# Fitting a small helical binder to lumazine synthase

The starting design is a 90-residue minibinder that lays two helices against 6,7-dimethyl-8-ribityllumazine synthase, a riboflavin biosynthesis enzyme from Pseudomonadota.

Target sequence: MGNVDASGLKVGIVVSRFNADITDALLTGAVSALKEHGSRDEDLMVIHVPGAFEIGTIAAKMANSGRFDAIVCLGCVIRGDTAHFDYVCQGAMDAIGYIARRGDIGVGNGVLTLDSVEQAIERIGGSHGHKGEEAALTAVEVACQLKFIDRELEE

Starting binder: DKVEEEAIEAEKSPIERFMKRLEKRFKKFEEADDEDKEEKFEKALHFIAVLYVYIYNNLKRTSNPDFREFLIKQLKKILEILKKLLKLSQ

The predicted pose of the binder on its target:
Amino acid sequence: MGNVDASGLKVGIVVSRFNADITDALLTGAVSALKEHGSRDEDLMVIHVPGAFEIGTIAAKMANSGRFDAIVCLGCVIRGDTAHFDYVCQGAMDAIGYIARRGDIGVGNGVLTLDSVEQAIERIGGSHGHKGEEAALTAVEVACQLKFIDRELEE
Amino acid sequence: DKVEEEAIEAEKSPIERFMKRLEKRFKKFEEADDEDKEEKFEKALHFIAVLYVYIYNNLKRTSNPDFREFLIKQLKKILEILKKLLKLSQ
């Protein structure tokens, strides 16, 4: 708690609608965690996209705008009968990783890639923590580290 | 406080949808033929266990009286479903 400060940071949140009962809970936890650590409503921008594959487009737009200190990506992909699951997960993770490698914005990955709804419930406040909260706080912590590095490298 | 009320309603909505999923799991058990009955029983029971932990953790974290009342109501519904599940499995 005391080592993560979201005060004054502009945070973009991209959340997919597919599996909305899970992704709504991811979003609620992410926003709650950010507010507990100093975020105000005016500091947050939440954009919904249809599915996890579409997260990268909006997250990239946010990153390229220069107006955000951190981006939180939230989604849920549940394995089905076909290879579709693997392609969606790979596409989403590749896009998020690409944005993270920019080195100028904090990125939190809260996209769940799981075999069942039970596994998802366990990770949105069940027996395995809350991945929405974790992704949000990770994004903020990385954003703070970037600002610290920038200050230390300034001449 | 309007902001707090909106936040509480946002936390209730996923839980209501999870409860509907449990009801569907129970209905699938009720409708299952003899060959599938044990599998559907185990799936419903497992989902009950997962939901119980989820709701219990939310109950431990919240101090809001209305949300606590909502959560307790859901636990009571889960208990009712569990009792029916166990009775019909005999």
């Amino acid at each position: 708690m005391g080592n993560v400060d979201a005060s004054g940071l502009k945070v973009g949140i991209v959340v997919s609608r597919f599996n909305a009962d899970i992704t709504d809970a991811l979003l609620t936890g992410a926003v709650s965690a950010l507010k507990e650590h100093g975020s105000r409503d005016e500091d947050l921008m939440v954009i919904h996209v249809p599915g996890a594959f579409e997260i990268g487009t909006i997250a990239a737009k946010m990153a390229n705008s220069g107006r955000f200190d951190a981006i939180v990506c939230l989604g849920c992909v549940i394995r089905g009968d076909t290879a579709h699951f693997d392609y969606v997960c790979q596409g989403a993770m590749d896009a998020i990783g690409y944005i993270a490698r920019r080195g100028d914005i904090g990125v939190g990955n809260g996209v769940l890639t799981l075999d069942s709804v039970e596994q998802a419930i366990e990770r949105i406040g069940g027996s395995h923590g809350h991945k929405g909260e974790e992704a949000a706080l990770t994004a903020v912590e990385v954003a703070c580290q970037l600002k610290f590095i920038d200050r230390e490298l300034e001449e | 406080d309007k902001v707090e009320e909106e936040a509480i309603e946002a936390e209730k909505s996923p839980i209501e949808r999870f409860m509907k999923r449990l009801e569907k799991r129970f209905k699938k058990f009720e409708e299952a033929d003899d060959e599938d009955k044990e599998e559907k029983f185990e799936k419903a029971l497992h989902f009950i266990a997962v939901l119980y932990v989820y709701i219990y953790n939310n109950l431990k974290r919240t101090s809001n009286p209305d949300f606590r009342e909502f959560l307790i109501k859901q636990l009571k519904k889960i208990l009712e479903i569990l009792k029916k599940l166990l009775k019909l499995s005999q």

The binder's first helix follows the target helix carrying D21, D24 and T28, and also reaches target E118. Its second helix covers target E118, I121 and the loop from I124 to S127.

All structures and effects on binding here are computed, not measured. Each trial changes binder residues in the baseline, the best design so far.

## 1. K2Y, P14S and K40R

Suppose these changes are introduced: what happens to binding? Binder P14, in the first helix, rests on target A25, while K2 in the opening loop and K40 in the second helix make no steady contact.

Predicted binding increases, and this becomes the baseline. S14 hydrogen-bonds to the backbone of target D21, while Y2 and R40 stay unengaged and E11 loses its packing on target T28. The new bond may help, as may removing a helix-straining proline.

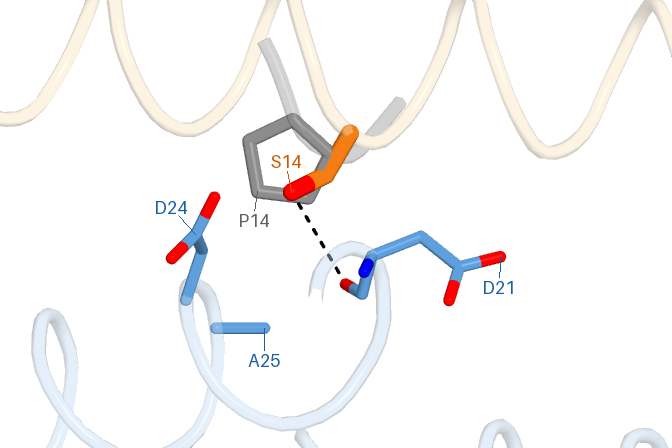
P14S beside target D21, D24 and A25, with the old side chain gray, the new one orange and target residues blue. Here and below, any dashes link polar atoms that lie close in one sampled model; the text counts only contacts that most of the models share.

## 2. A7L, A10I and R21K

Would these first-helix changes be expected to raise or lower binding? Both alanines only graze target T28, and R21 forms a salt bridge with target D21 while touching V117.

Raise it greatly, and all three are carried forward. L7 covers target T28 and V31, I10 covers D24 and T28, and K21 keeps the salt bridge. Binder Y2 now settles against target L27 and V31. Larger hydrophobic side chains probably fill space that alanine leaves empty.

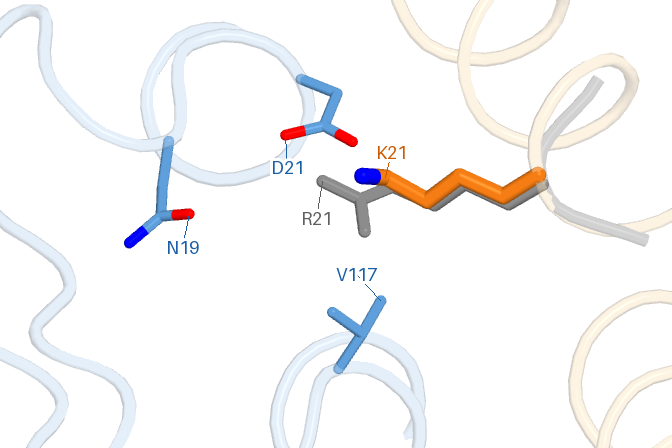
R21K with target N19, D21 and V117.

## 3. D1S, F18L and H46K

What do these changes do to binding? Binder D1 lies near the like-charged target D41, F18 in the first helix touches target D21, I22, I121 and I124, and H46 in the second meets E118.

They strengthen predicted binding and join the baseline. S1 hydrogen-bonds to target D41, L18 keeps D21 and I121, and K46 stays against E118. Replacing charge repulsion with a hydrogen bond is a plausible reason, though no change is tested alone.

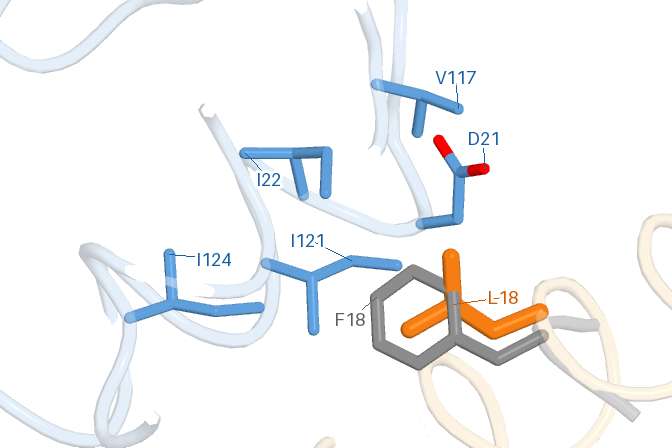
F18L with target D21, I22, V117, I121 and I124.

## 4. S1N, E11R and Y54F

With these changes, what happens to binding? Binder S1 bonds to target D41, E11 touches A25 and bonds to T28, and Y54 in the second helix lies across I121, I124 and G125.

Predicted binding stays about level, so the baseline stands. N1 barely reaches target D41, but R11 hydrogen-bonds to S32 and the backbone of T28, so loss and gain may cancel. F54 keeps tyrosine's contacts, suggesting that the ring does the packing.

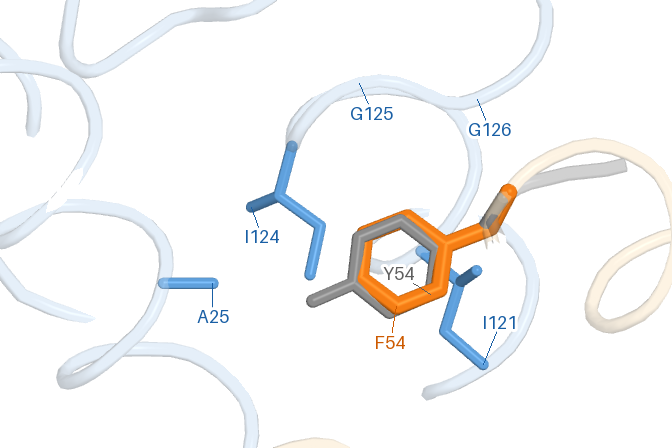
Y54F with target A25, I121, I124, G125 and G126.

## 5. F47V, V50A and Y54F

Would trimming these second-helix residues raise or lower binding? F47 touches target V117, E118 and I121, V50 touches E118, I121 and E122, and Y54 spans I121, I124 and G125.

Neither, in the prediction, and the baseline stays. V47 keeps only target E118, A50 gives up E122, and F54 packs as before. Binder K21 picks up target V117, perhaps compensating. This patch seems to tolerate smaller nonpolar side chains.

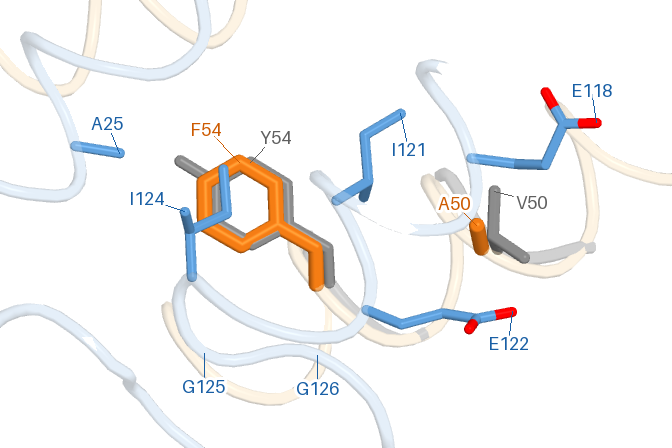
Y54F and V50A with target A25, E118, I121, E122, I124, G125 and G126.

## 6. Y2I, V50L and N57Q

What does this set do to binding? Binder Y2 lies against target V31 and V46, with backbone hydrogen bonds to K35 and D41. V50 touches E118, I121 and E122, and N57 bonds to the backbone of G125 and G126.

It sharply weakens predicted binding and is dropped. L50 keeps its partners, but I2 has no steady contact and Q57 only brushes target G125. Isoleucine probably cannot replace the flat ring, and glutamine may be too long for asparagine's bonds.

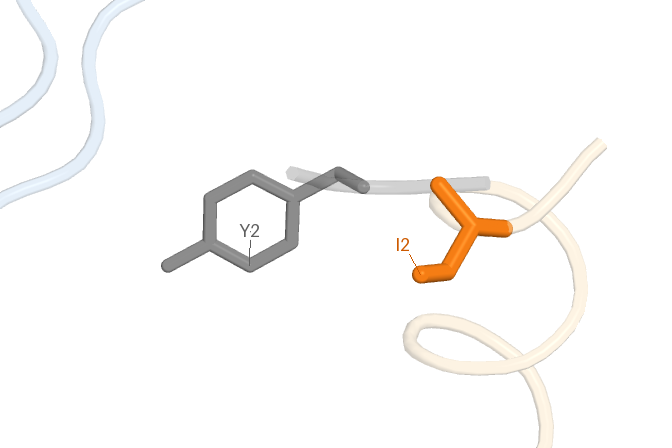
Y2I, with the old binder laid onto the new pose and no target residue close enough to draw.

## 7. L7Y, S14N and F47M

If these go in, what happens to binding? Binder L7 covers target T28 and V31, S14 bonds to the backbone of D21, and F47 touches V117, E118 and I121.

Predicted binding falls steeply, and the baseline stays. Y7 keeps leucine's partners, N14 trades the bond for packing on target D24, and M47 retains only I121. Binder S1 and Y2 also lose contacts, so the bulkier first-helix residues may be dislodging the opening loop.

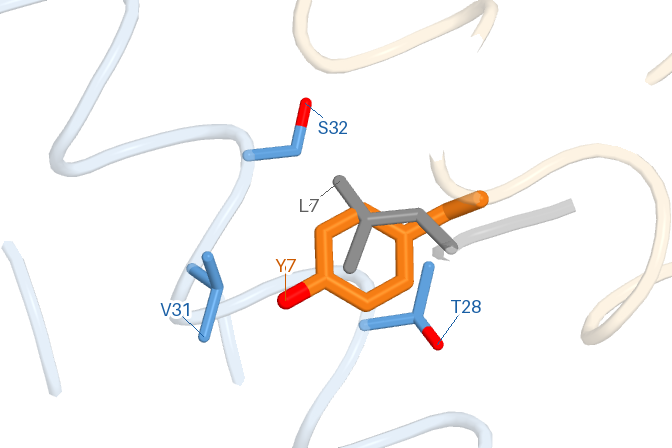
L7Y with target T28, V31 and S32.

## 8. Y2F, I10V and S13A

Would these changes raise or lower binding? Binder Y2 holds target V31, K35, D41 and V46, I10 covers D24 and T28, and S13 in the first helix grazes D24.

Lower it, the model predicts, so they are set aside. F2 and V10 keep the same partners, and A13 has no steady contact. The contacts do not readily explain the decline, though valine buries less surface than isoleucine.

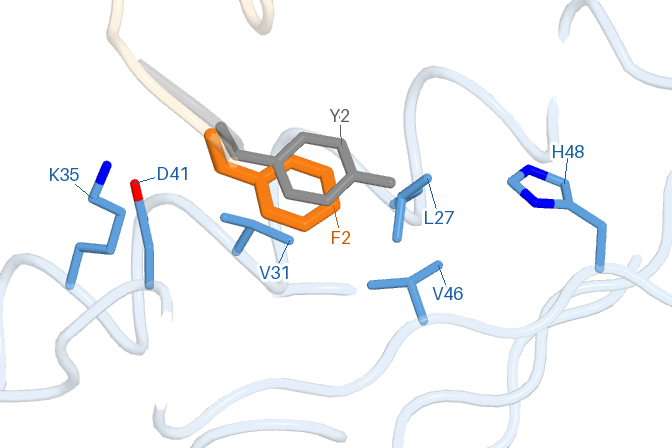
Y2F with target L27, V31, K35, D41, V46 and H48.

## 9. Y2D, L7M and K21I

What do these do to binding? Binder Y2 sits on target V31 and V46, L7 on T28 and V31, and K21 pairs with D21.

They greatly weaken predicted binding and are not kept. M7 packs as leucine does, but D2 disengages and I21 hardly touches target D21. Losing both the ring and the salt bridge probably matters, and aspartate may be repelled by target D41.

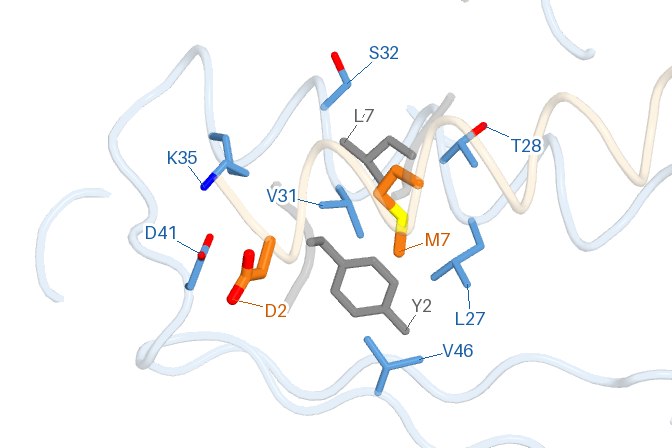
L7M and Y2D with target L27, T28, V31, S32, K35, D41 and V46.

## 10. S1R, S14M and F47R

Once these are introduced, what happens to binding? The binder's serines hydrogen-bond to target D41 and D21 respectively, and F47 touches V117, E118 and I121.

Predicted binding decreases, leaving the baseline in place. R1 rests on target D41, M14 spreads over D21, D24 and A25, and R47 forms a salt bridge with E118 but leaves I121. These new contacts apparently do not repay the serines' lost hydrogen bonds.

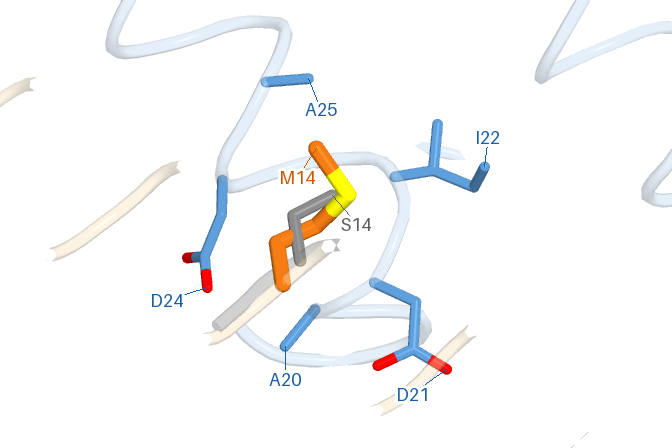
S14M with target A20, D21, I22, D24 and A25.

## 11. I10L, L18F and L51F

Would these hydrophobic swaps raise or lower binding? Binder I10 covers target D24 and T28, L18 touches D21 and I121, and L51 in the second helix grazes I121.

Lower it, by prediction, and the baseline stands. L10 loses target D24 and F51 makes no steady contact. F18 regains I22 and I124, but binder F47 loses target V117. The added rings may crowd their neighbours, so touching more residues need not mean fitting better.

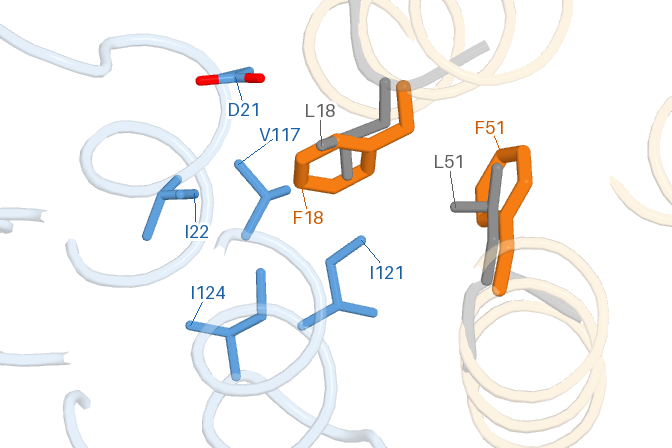
L18F and L51F with target D21, I22, V117, I121 and I124.

## 12. R17T, K21Y and Y54F

What does this combination do to binding? Binder R17, in the first helix, forms a salt bridge with target D24, K21 forms one with D21, and Y54 spans I121, I124 and G125.

It weakens predicted binding substantially and is discarded. T17 only rests on target D21, Y21 shifts to V117, and F54 adds G126. Since Y54F appears in two neutral trials, the lost salt bridges are the likelier cause.

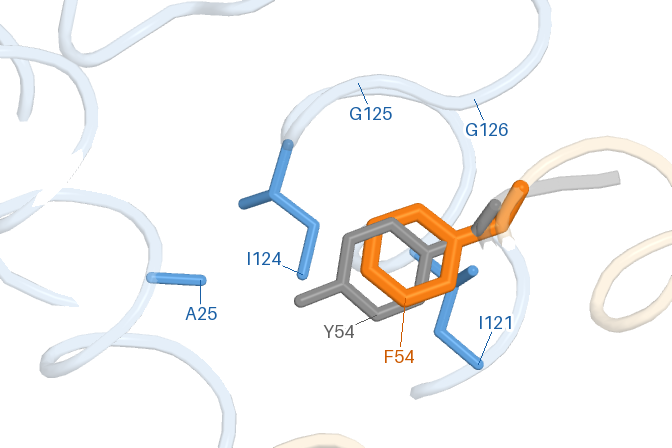
Y54F with target A25, I121, I124, G125 and G126.

## 13. F47S, Y54T and N57L

With these second-helix changes, what happens to binding? F47 and Y54 flank target I121, and N57 bonds to the backbone of G125 and G126.

Predicted binding drops sharply, and the baseline stays. The model cannot place the binder reliably, so new contacts are unknown. Small polar residues presumably leave target I121 poorly covered, and leucine's side chain cannot hydrogen-bond.

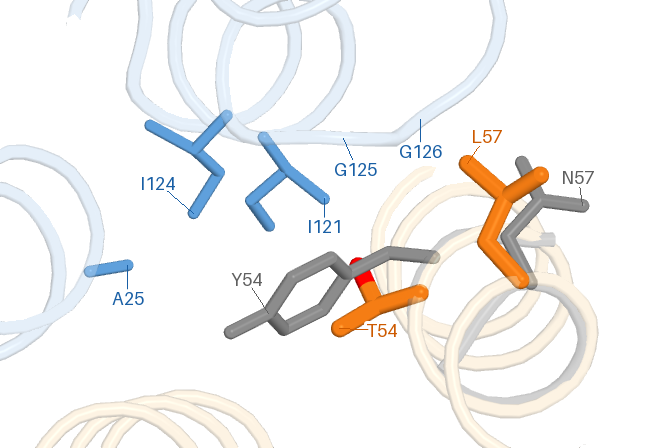
Y54T and N57L laid onto the earlier design's pose, with target A25, I121, I124, G125 and G126.

## 14. L7Y, E11K and V53P

Would these raise or lower binding? Binder L7 covers target T28 and V31, E11 meets A25 and T28, and V53 in the second helix touches G126 and S127.

Lower it greatly, the model predicts, and they are dropped. No dependable pose emerges. Proline may disrupt the second helix, and Y7 also features in the steep decline of trial 7.

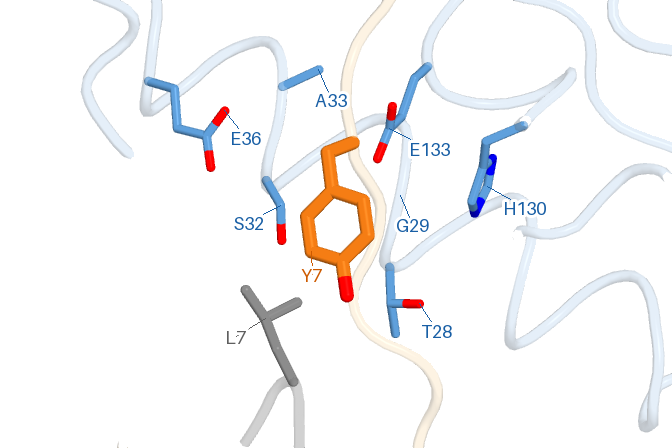
L7Y laid onto the earlier design's pose, with target T28, G29, S32, A33, E36, H130 and E133.

## 15. Y2R, L18E and R25K

What do these changes do to binding? Binder Y2 lies on target V31 and V46, L18 touches D21 and I121, and R25 in the first helix pairs with E118.

They severely weaken predicted binding, so the baseline remains. The binder's placement is too uncertain to read contacts. Glutamate would put a negative charge between acidic target D21 and hydrophobic I121, and position 2 again loses its ring.

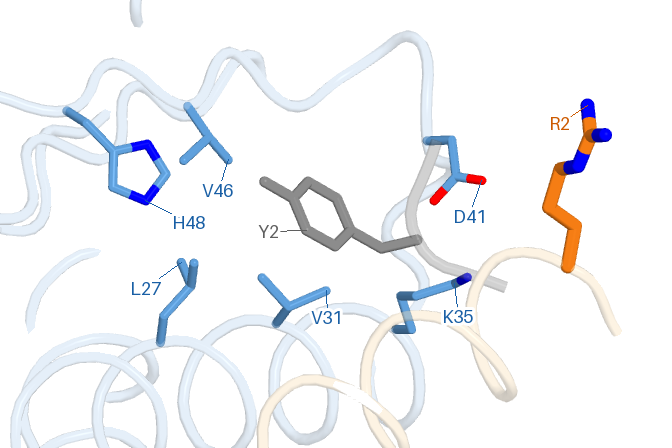
Y2R laid onto the earlier design's pose, with target L27, V31, K35, D41, V46 and H48.

## 16. E11F, S13V and R17E

If the first helix takes these changes, what happens to binding? E11 touches target A25 and bonds to T28, S13 grazes D24, and R17 forms a salt bridge with D24.

Predicted binding decreases markedly, and the changes are not kept. F11 only skims its partners, V13 has no steady contact, and E17 rests on target D21 without a salt bridge. Binder S1 and Y2 loosen too. Reversing a charge beside two target aspartates is a likely contributor.

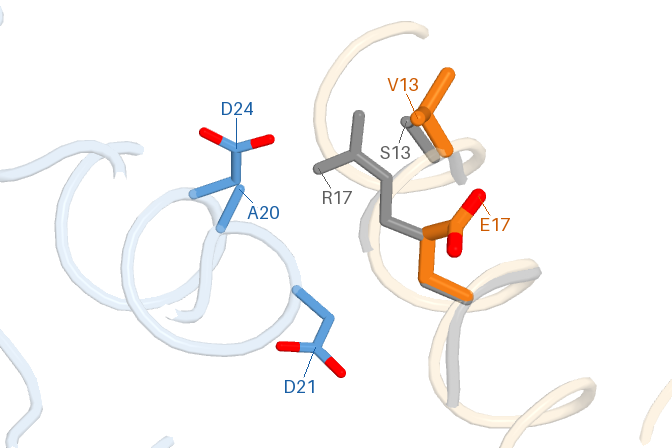
R17E and S13V with target A20, D21 and D24.

## What does this target want from a binder?

The best design comes from trial 3 and is predicted to bind far better than the start, with a confidently modelled interface. It carries D1S, K2Y, A7L, A10I, P14S, F18L, R21K, K40R and H46K.

Final binder: SYVEEELIEIEKSSIERLMKKLEKRFKKFEEADDEDKEERFEKALKFIAVLYVYIYNNLKRTSNPDFREFLIKQLKKILEILKKLLKLSQ

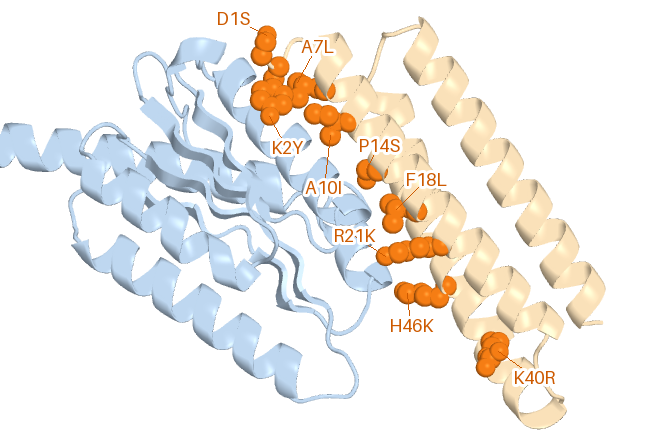
The whole final complex, with the target pale blue, the binder pale orange and side chains that differ from the start as orange spheres.

Every trial combines changes, so preferences at single positions are inferences. At the binder's tip, the predictions favor a small hydrogen-bonding residue at position 1 for target D41, and tyrosine at 2 against V31 and V46. Along the first helix, they favor leucine at 7 and isoleucine at 10 around target T28, serine at 14 for the D21 backbone, and leucine at 18 beside I121. Positive residues at 17, 21 and 25 match target D24, D21 and E118.

On the second helix, they favor nonpolar side chains at 47 and 50, with some freedom in size, an aromatic ring at 54 over target I121 and I124, and asparagine at 57 for the G125 and G126 backbone.

The predictions disfavor acidic residues facing the target's aspartates, losing the ring at 2 or the salt bridges at 17 and 21, extra bulk at 7 or 14, and proline within the contacting helices.